Interviewer: A phenylalanine on one helix of our target, a putative quinol monooxygenase from Marinomonas, has several side chains of the starting nanobody gathered around it.

The target is: MFAAKEVFKERDIEIGSGSDGTASAGLPSQFDKGYFITAELRITDPNRVEETKARFKELCAITREEAGCTLFELHEFEEEPTKLMLWERFDSEEAFHFHHNAPYTIALKDKGLTEIVSIHQSDMV

The starting binder is: DVQLVESGGGLVQAGGSLRLSCAASGFTFSKYQMYWGRQAPGKGREWVSGINPNGSPTAYASSVKGRFTISRDNAKNTLYLQMNNLKPEDTALYYCVKMEYDNSDDGYFSSGTQYWGQGTQVTVSS

A model of the two together, with the target as the first chain:
């Protein structure tokens, strides 16, 4: 059993005290109840990497203004310049659908700058 | 037959307020996300604000956040945009927009169809 949940370092939630059911009382309930999405994207044209990142950074900025969005981050990989990762959390399924059906989201998707490699919806334990 | 009819535009001095309305018909208004878009003279269309079927969440473009408020009255099939502290750069033709979902179970793969009204002109004088 590995207790190292380093992905929560920004929130500084200590996980190693989960010896009983109440030991995780410090975890925010939004992690247990939220709509978490991890999406791997591939930039389709290696000559448009910087343009693609700039447009997705703009999408991130707009999306963080949505009332039901609590996480929307774009990550890149130094050794894989065409690989991007989006980390998303919405307060509810309704908030998720709001974002993904928004005109600015669809307009960016329609540009064909990326393709979806994988998508995972997950819950926190 | 989706119909979106915007109204409430006009000429207003900078710092003033306007309230736009959009009368919707031809679909079950309460089931759909609604948006306001705009197009300034000589420029492309841009999004302004959006609202979910039940009134929350909402979203705003950074240029209007804190000044504009989107709302809806599902009993009246009407979408609103309250615009306060208007600036000359807010001058545009304002459109009501309905999004059509492709299977609401998985929005990540949806390809939405947009229905735009004919627009209402807002002109902000300096």

How should we read what follows?

Designer: Structures and outcomes alike are computed, with each verdict drawn from a modelled interface and nothing measured. Numbering runs sequentially along each chain, not by an antibody scheme, making that phenylalanine Phe98. Each mutant of the binder is compared with the baseline, the best design so far.

Interviewer: What about leucine in place of Met99, which lies in CDR3 against the target's Pro103 and Ile106?

Designer: It is predicted to be harmful. No reliable pose emerges, so I can only suggest that a branched side chain fits less well than flexible methionine.

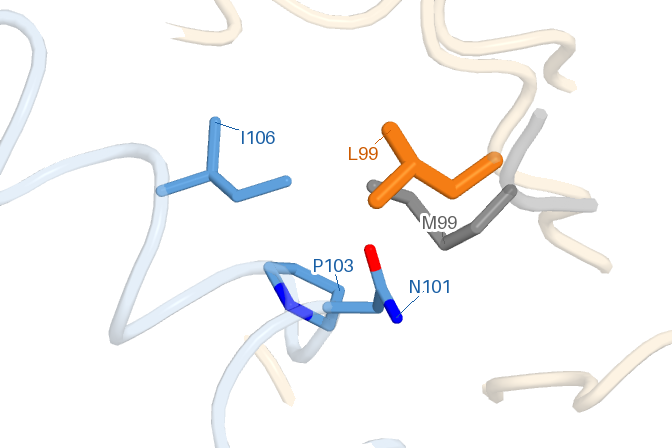
Leucine (orange) in place of Met99 (gray), overlaid on the earlier pose, with target Asn101, Pro103 and Ile106 in blue. Throughout, dashed lines are the polar contacts of just the one model drawn; a bond that most other predictions lack is treated as absent in the text.

Interviewer: In CDR1, Gln33 rests on target Phe98 and hydrogen-bonds to its backbone. What does leucine in its place do?

Designer: That mutant is predicted to bind more weakly. Its placement is uncertain, but leucine's side chain cannot make that hydrogen bond.

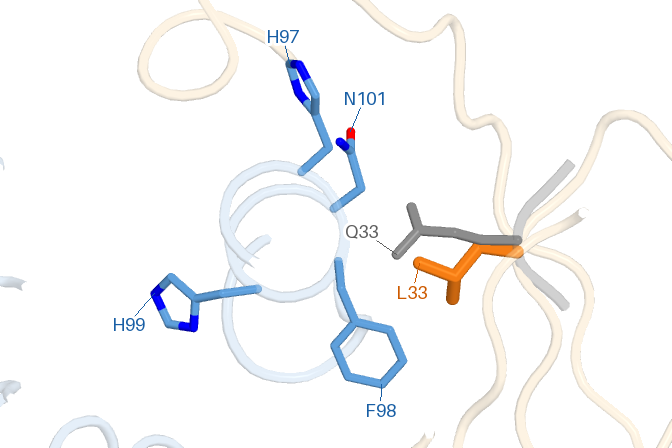
Leucine in place of Gln33, near target His97, Phe98 and Asn101.

Interviewer: And valine in place of Met99, against target Pro103 and Ile106?

Designer: It too is predicted to be harmful, with no dependable pose. Both branched replacements fall short, hinting that methionine's slender reach matters.

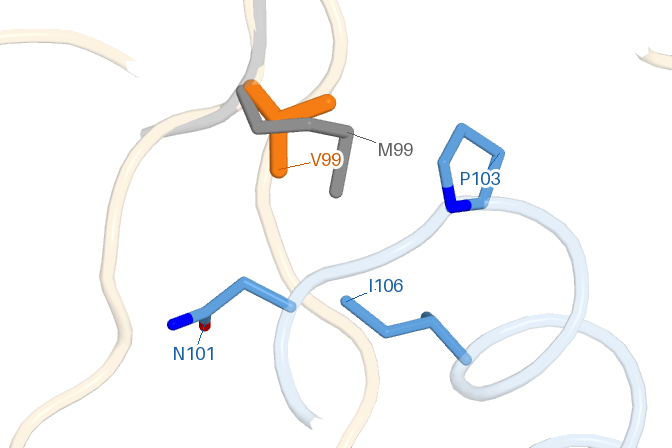
Valine in place of Met99, overlaid on the earlier pose beside target Pro103 and Ile106.

Interviewer: How about valine in place of Gly112, a CDR3 residue that grazes target Ile106?

Designer: Weaker binding is predicted. The arrangement is unresolved, though the loop may need glycine's small size or flexibility.

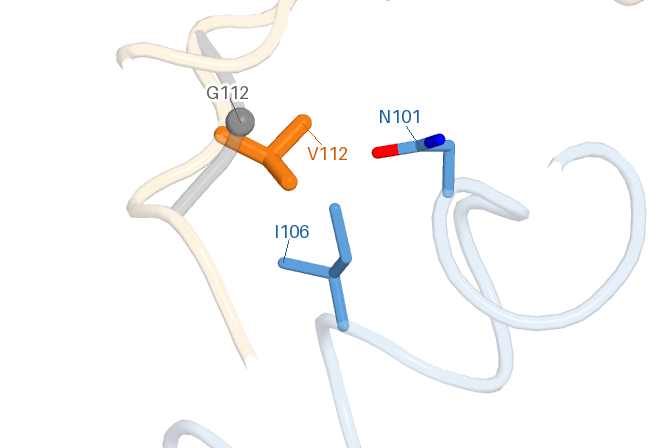
Valine in place of Gly112, overlaid on the earlier pose near target Asn101 and Ile106.

Interviewer: In CDR2, Asn54 hydrogen-bonds to target Glu94, and Pro57 meets target Ala67, Ala95 and Phe98. What about isoleucine in place of Asn54 with leucine in place of Pro57?

Designer: This mutant is predicted to bind far more tightly and becomes the baseline. Leu57 keeps proline's partners and adds Glu94, which Ile54 only brushes. The binder's framework Trp47 trades target Ile62 for Pro103, and its Gly107 loses a backbone hydrogen bond to target Lys109. Fuller nonpolar coverage of the helix may explain the gain, but neither mutation can be credited alone.

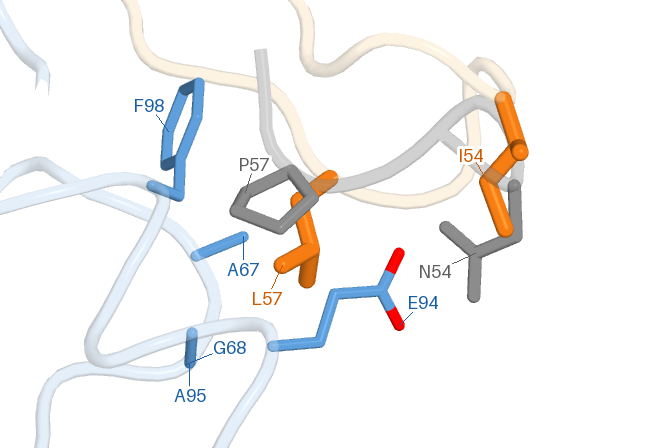
Isoleucine in place of Asn54 and leucine in place of Pro57, with target Ala67, Glu94, Ala95 and Phe98.

Interviewer: What of leucine in place of Tyr35, the CDR1 residue covering target Ala102 and Pro103?

Designer: It is predicted to be harmful. Leucine only skims target Asn101 and Ile106, and the binder shifts, losing the backbone hydrogen bond between its Thr58 and target Ala67. The ring probably helps seat the nanobody.

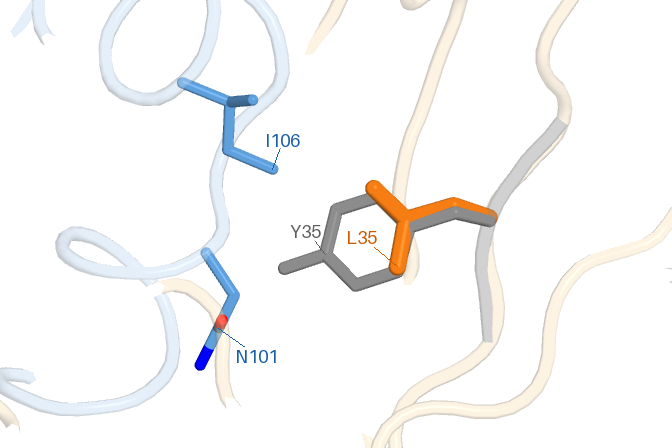
Leucine in place of Tyr35 near target Asn101 and Ile106, with the old binder overlaid on the new pose.

Interviewer: And glutamate in place of Gly107, in CDR3, which lightly touches target His100?

Designer: That is predicted to be harmless but no gain, so the baseline stands. The pose shifts and the glutamate finds no lasting partner, perhaps because it faces solvent.

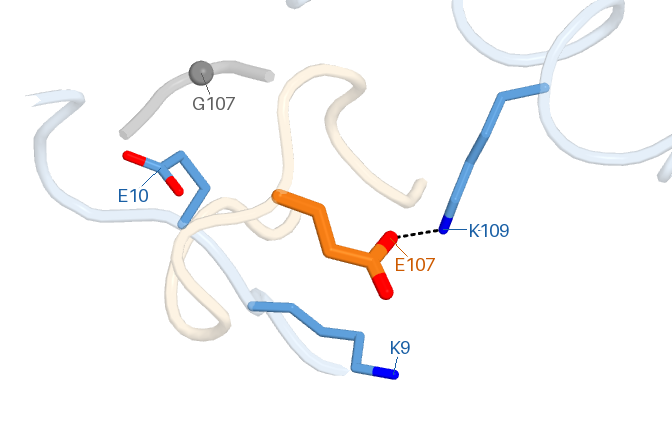
Glutamate in place of Gly107 near target Lys9, Glu10 and Lys109, with the old binder overlaid on the new pose.

Interviewer: Nearby, what about methionine in place of Ser111, which just reaches target Ile106?

Designer: The mutant is predicted to bind much more weakly. Methionine makes the same faint contact, so the contacts leave this unexplained.

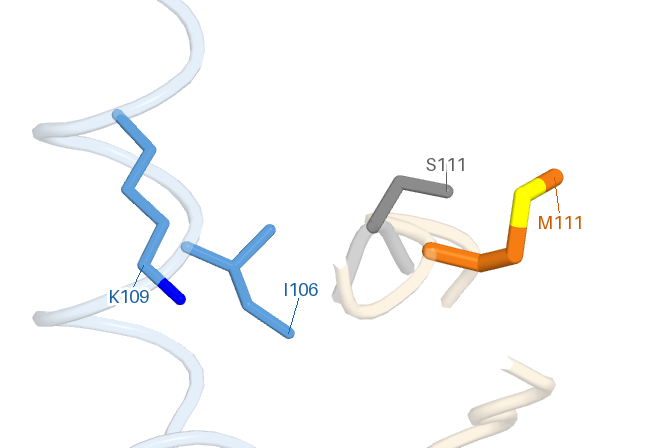
Methionine in place of Ser111, with target Ile106 and Lys109.

Interviewer: Suppose we have glutamine in place of Gly50, at the edge of target Phe98 in the binder's CDR2?

Designer: It is predicted to be very harmful. Glutamine hydrogen-bonds to the Phe98 backbone and presses on Phe98 and Ala102, but the binder moves and its Thr58 loses the bond to target Ala67. There may be too little room for a side chain.

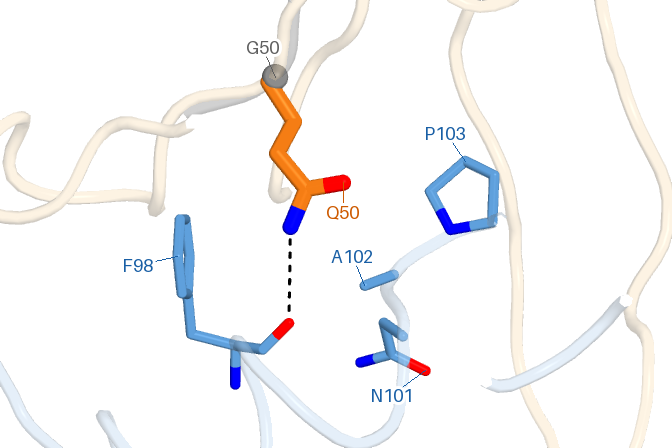
Glutamine in place of Gly50 near target Phe98 and Ala102, with the old binder overlaid on the new pose.

Interviewer: Binder Leu57 covers target Ala67, Glu94, Ala95 and Phe98. In CDR3, Tyr108 nestles among target Ala39, Phe96, His100, Ile116 and Ile119, hydrogen-bonding to Glu88. What about phenylalanine in place of Leu57 with asparagine in place of Tyr108?

Designer: Much weaker binding is predicted, without a trustworthy pose. Losing tyrosine's ring is a plausible cause, but the two effects cannot be separated.

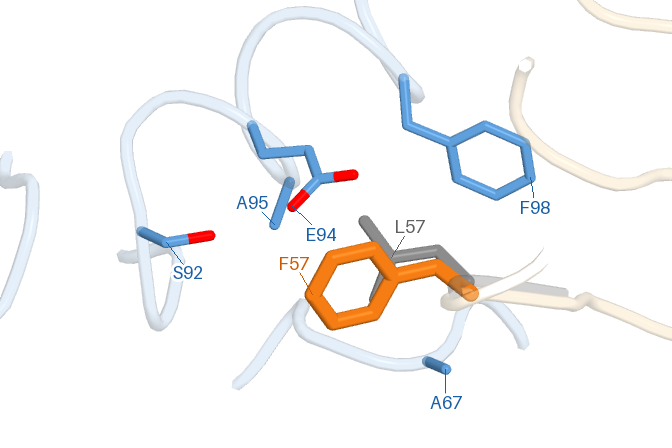
Phenylalanine in place of Leu57, overlaid on the earlier pose beside target Ala67, Glu94, Ala95 and Phe98.

Interviewer: What does glutamine in place of Tyr35 do, over target Ala102 and Pro103?

Designer: It is predicted to be strongly harmful. Glutamine keeps only Pro103, and the pose shifts. Like leucine, it seems a poor substitute for a broad aromatic face.

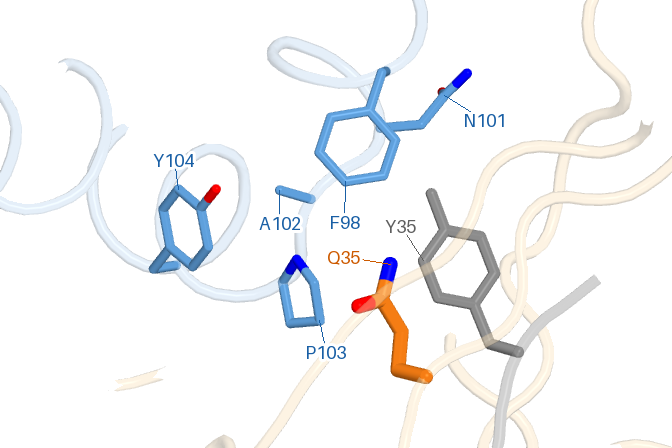
Glutamine in place of Tyr35, with target Asn101, Ala102 and Pro103.

Interviewer: And arginine in place of Gln33, the hydrogen-bond partner of target Phe98?

Designer: This one is predicted to bind far more weakly. Arginine forms a salt bridge with target Glu94 and lies against His97 and Phe98, but the backbone bond is gone. Leucine cannot supply it either, which suggests that it matters.

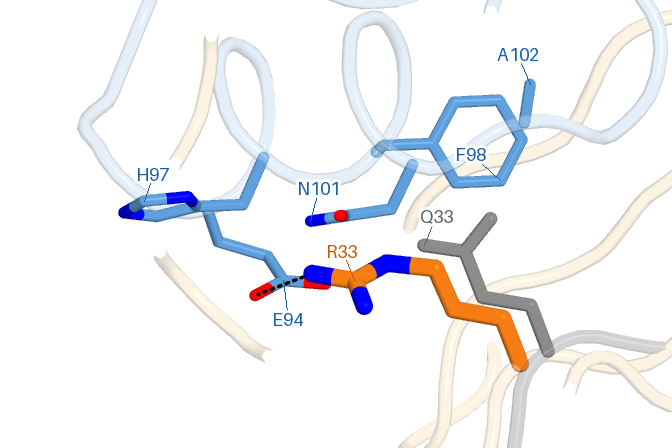
Arginine in place of Gln33, with target Glu94, His97 and Phe98.

Interviewer: How about glycine in place of Leu57, beside target Phe98, together with lysine in place of Tyr108, the partner of target Glu88?

Designer: The pair is predicted to be very harmful, and no convincing pose appears. Lysine could in principle pair with Glu88, but both mutations remove packing surface, and either could be responsible.

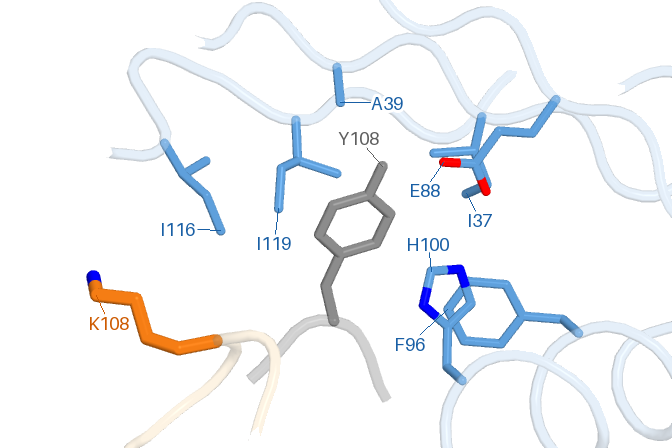
Lysine in place of Tyr108, overlaid on the earlier pose among target Glu88, His100, Ile116 and Ile119.

Interviewer: And lysine in place of Gly112, with its glancing contact on target Ile106?

Designer: Predicted binding is much weaker. The binder shifts and lysine holds no steady contact. As with valine, the loop apparently prefers glycine.

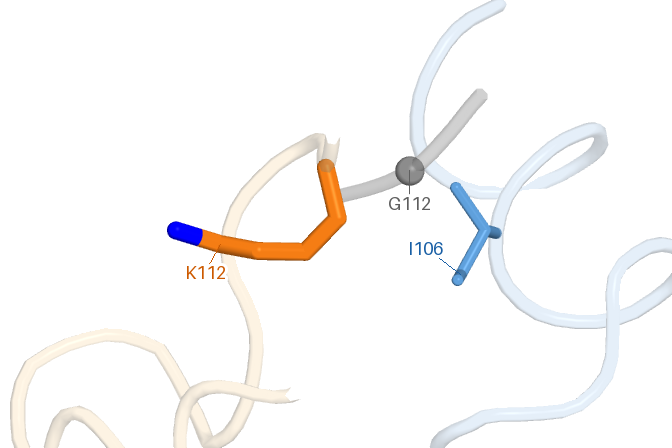
Lysine in place of Gly112, near target Ile106.

Interviewer: What about tryptophan in place of Phe109, which extends from CDR3 onto target Ile116 and Ile119?

Designer: It is predicted to be helpful and joins the baseline. Tryptophan keeps Ile116 and exchanges Ile119 for target Phe56, Thr105 and Lys109. Binder Asp106 now meets Ile116, while binder Ser110 and Ser111 hydrogen-bond to the target's His100 backbone and Lys109, respectively. The larger ring seems to bridge strand and helices, settling the loop.

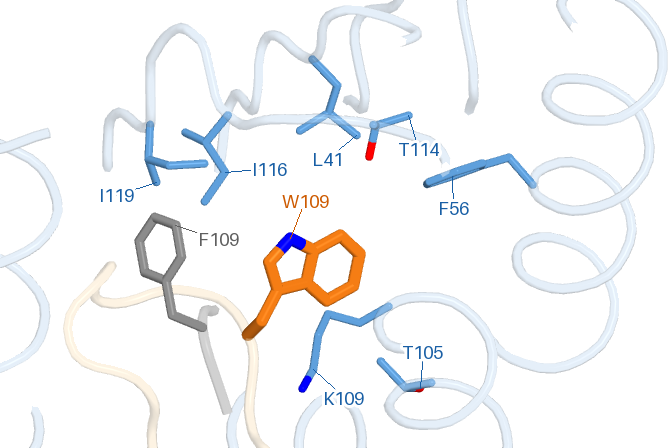
Tryptophan in place of Phe109, with target Phe56, Thr105, Lys109 and Ile116.

Interviewer: In the same loop, Asp105 has a backbone hydrogen bond to target Lys5. What does leucine in its place do?

Designer: The mutant is predicted to bind much more weakly. Leucine reaches target Phe96 and Ile119, but binder Leu57, Ala59 and Asp106 lose target Glu94, Glu66 and Ile116, respectively. The local gain may disturb the wider fit.

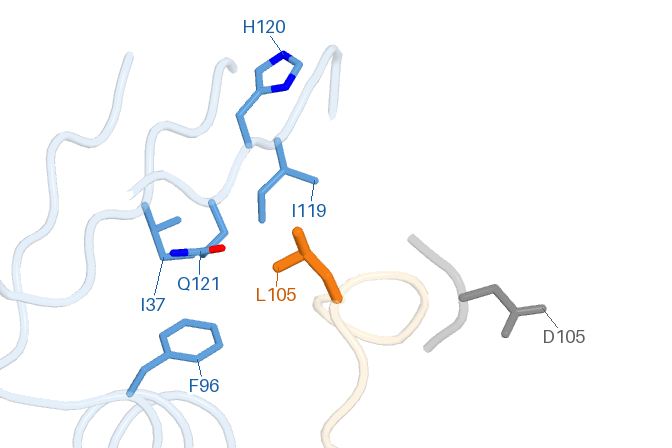
Leucine in place of Asp105 near target Phe96 and Ile119, with the old binder overlaid on the new pose.

Interviewer: And histidine in place of Tyr108, which now sits among target Ile37, Ala39, His100, Ile116 and Ile119 while bonding to Glu88?

Designer: It is predicted to be highly harmful. Histidine keeps no stable contact, probably being too short and polar to fill this largely nonpolar pocket and reach Glu88.

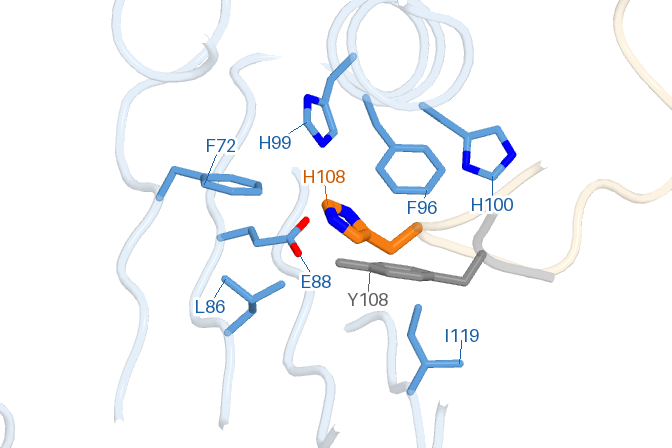
Histidine in place of Tyr108, with target Glu88, Phe96, His100 and Ile119.

Interviewer: What about tyrosine in place of Ala59, the CDR2 residue against target Glu66 and Phe98?

Designer: That mutant is predicted to bind more tightly and becomes the baseline. Tyrosine retains both partners and adds target Ile62 and Glu65, apparently covering helix surface that alanine cannot reach.

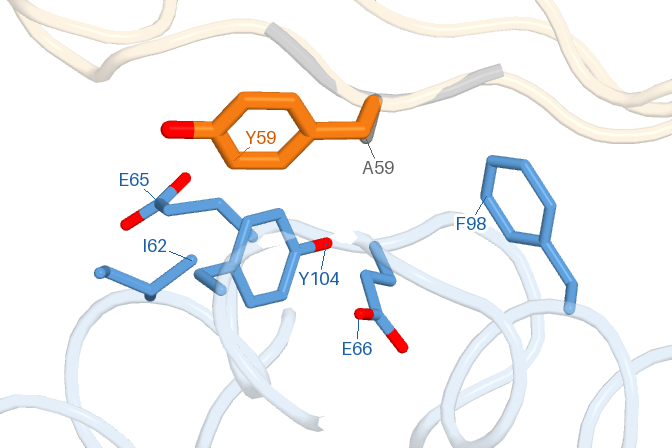
Tyrosine in place of Ala59, with target Ile62, Glu65, Glu66 and Phe98.

Interviewer: Which design comes out best overall?

Designer: The one carrying Ile54, Leu57, Tyr59 and Trp109. It has a confidently modelled interface and is predicted to bind far more tightly than the start.

Its sequence is: DVQLVESGGGLVQAGGSLRLSCAASGFTFSKYQMYWGRQAPGKGREWVSGINPIGSLTYYASSVKGRFTISRDNAKNTLYLQMNNLKPEDTALYYCVKMEYDNSDDGYWSSGTQYWGQGTQVTVSS

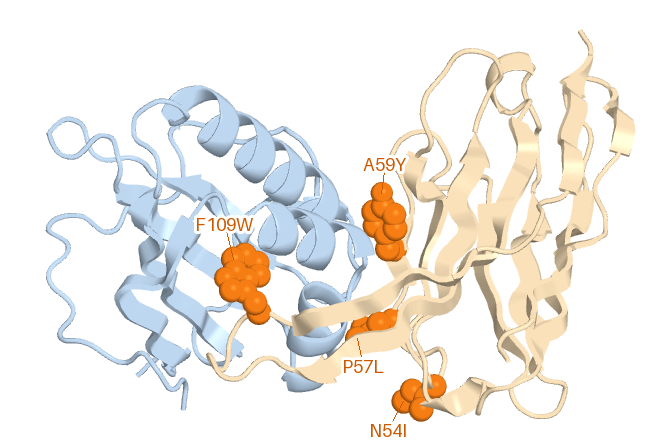
The final complex, with the target pale blue, the binder pale orange and the changed side chains as orange spheres.

Interviewer: So what does this target want from a binder?

Designer: Around target Phe98 and Pro103, the predictions favor a binder with glutamine at 33 for the backbone hydrogen bond, tyrosine at 35, unbranched methionine at 99, a broad tyrosine at 59, and the nonpolar pair Ile54 and Leu57. Toward the target's strands, they favor neighboring aromatics in CDR3: Tyr108 reaching target Glu88, and Trp109 spanning from target Ile116 to the helices.

They disfavor adding bulk at binder Gly50, Ser111 or Gly112, shrinking Tyr108, or putting leucine in place of Asp105. New contacts alone are not enough. The favored ones extend the packing while the rest of the interface stays largely in place.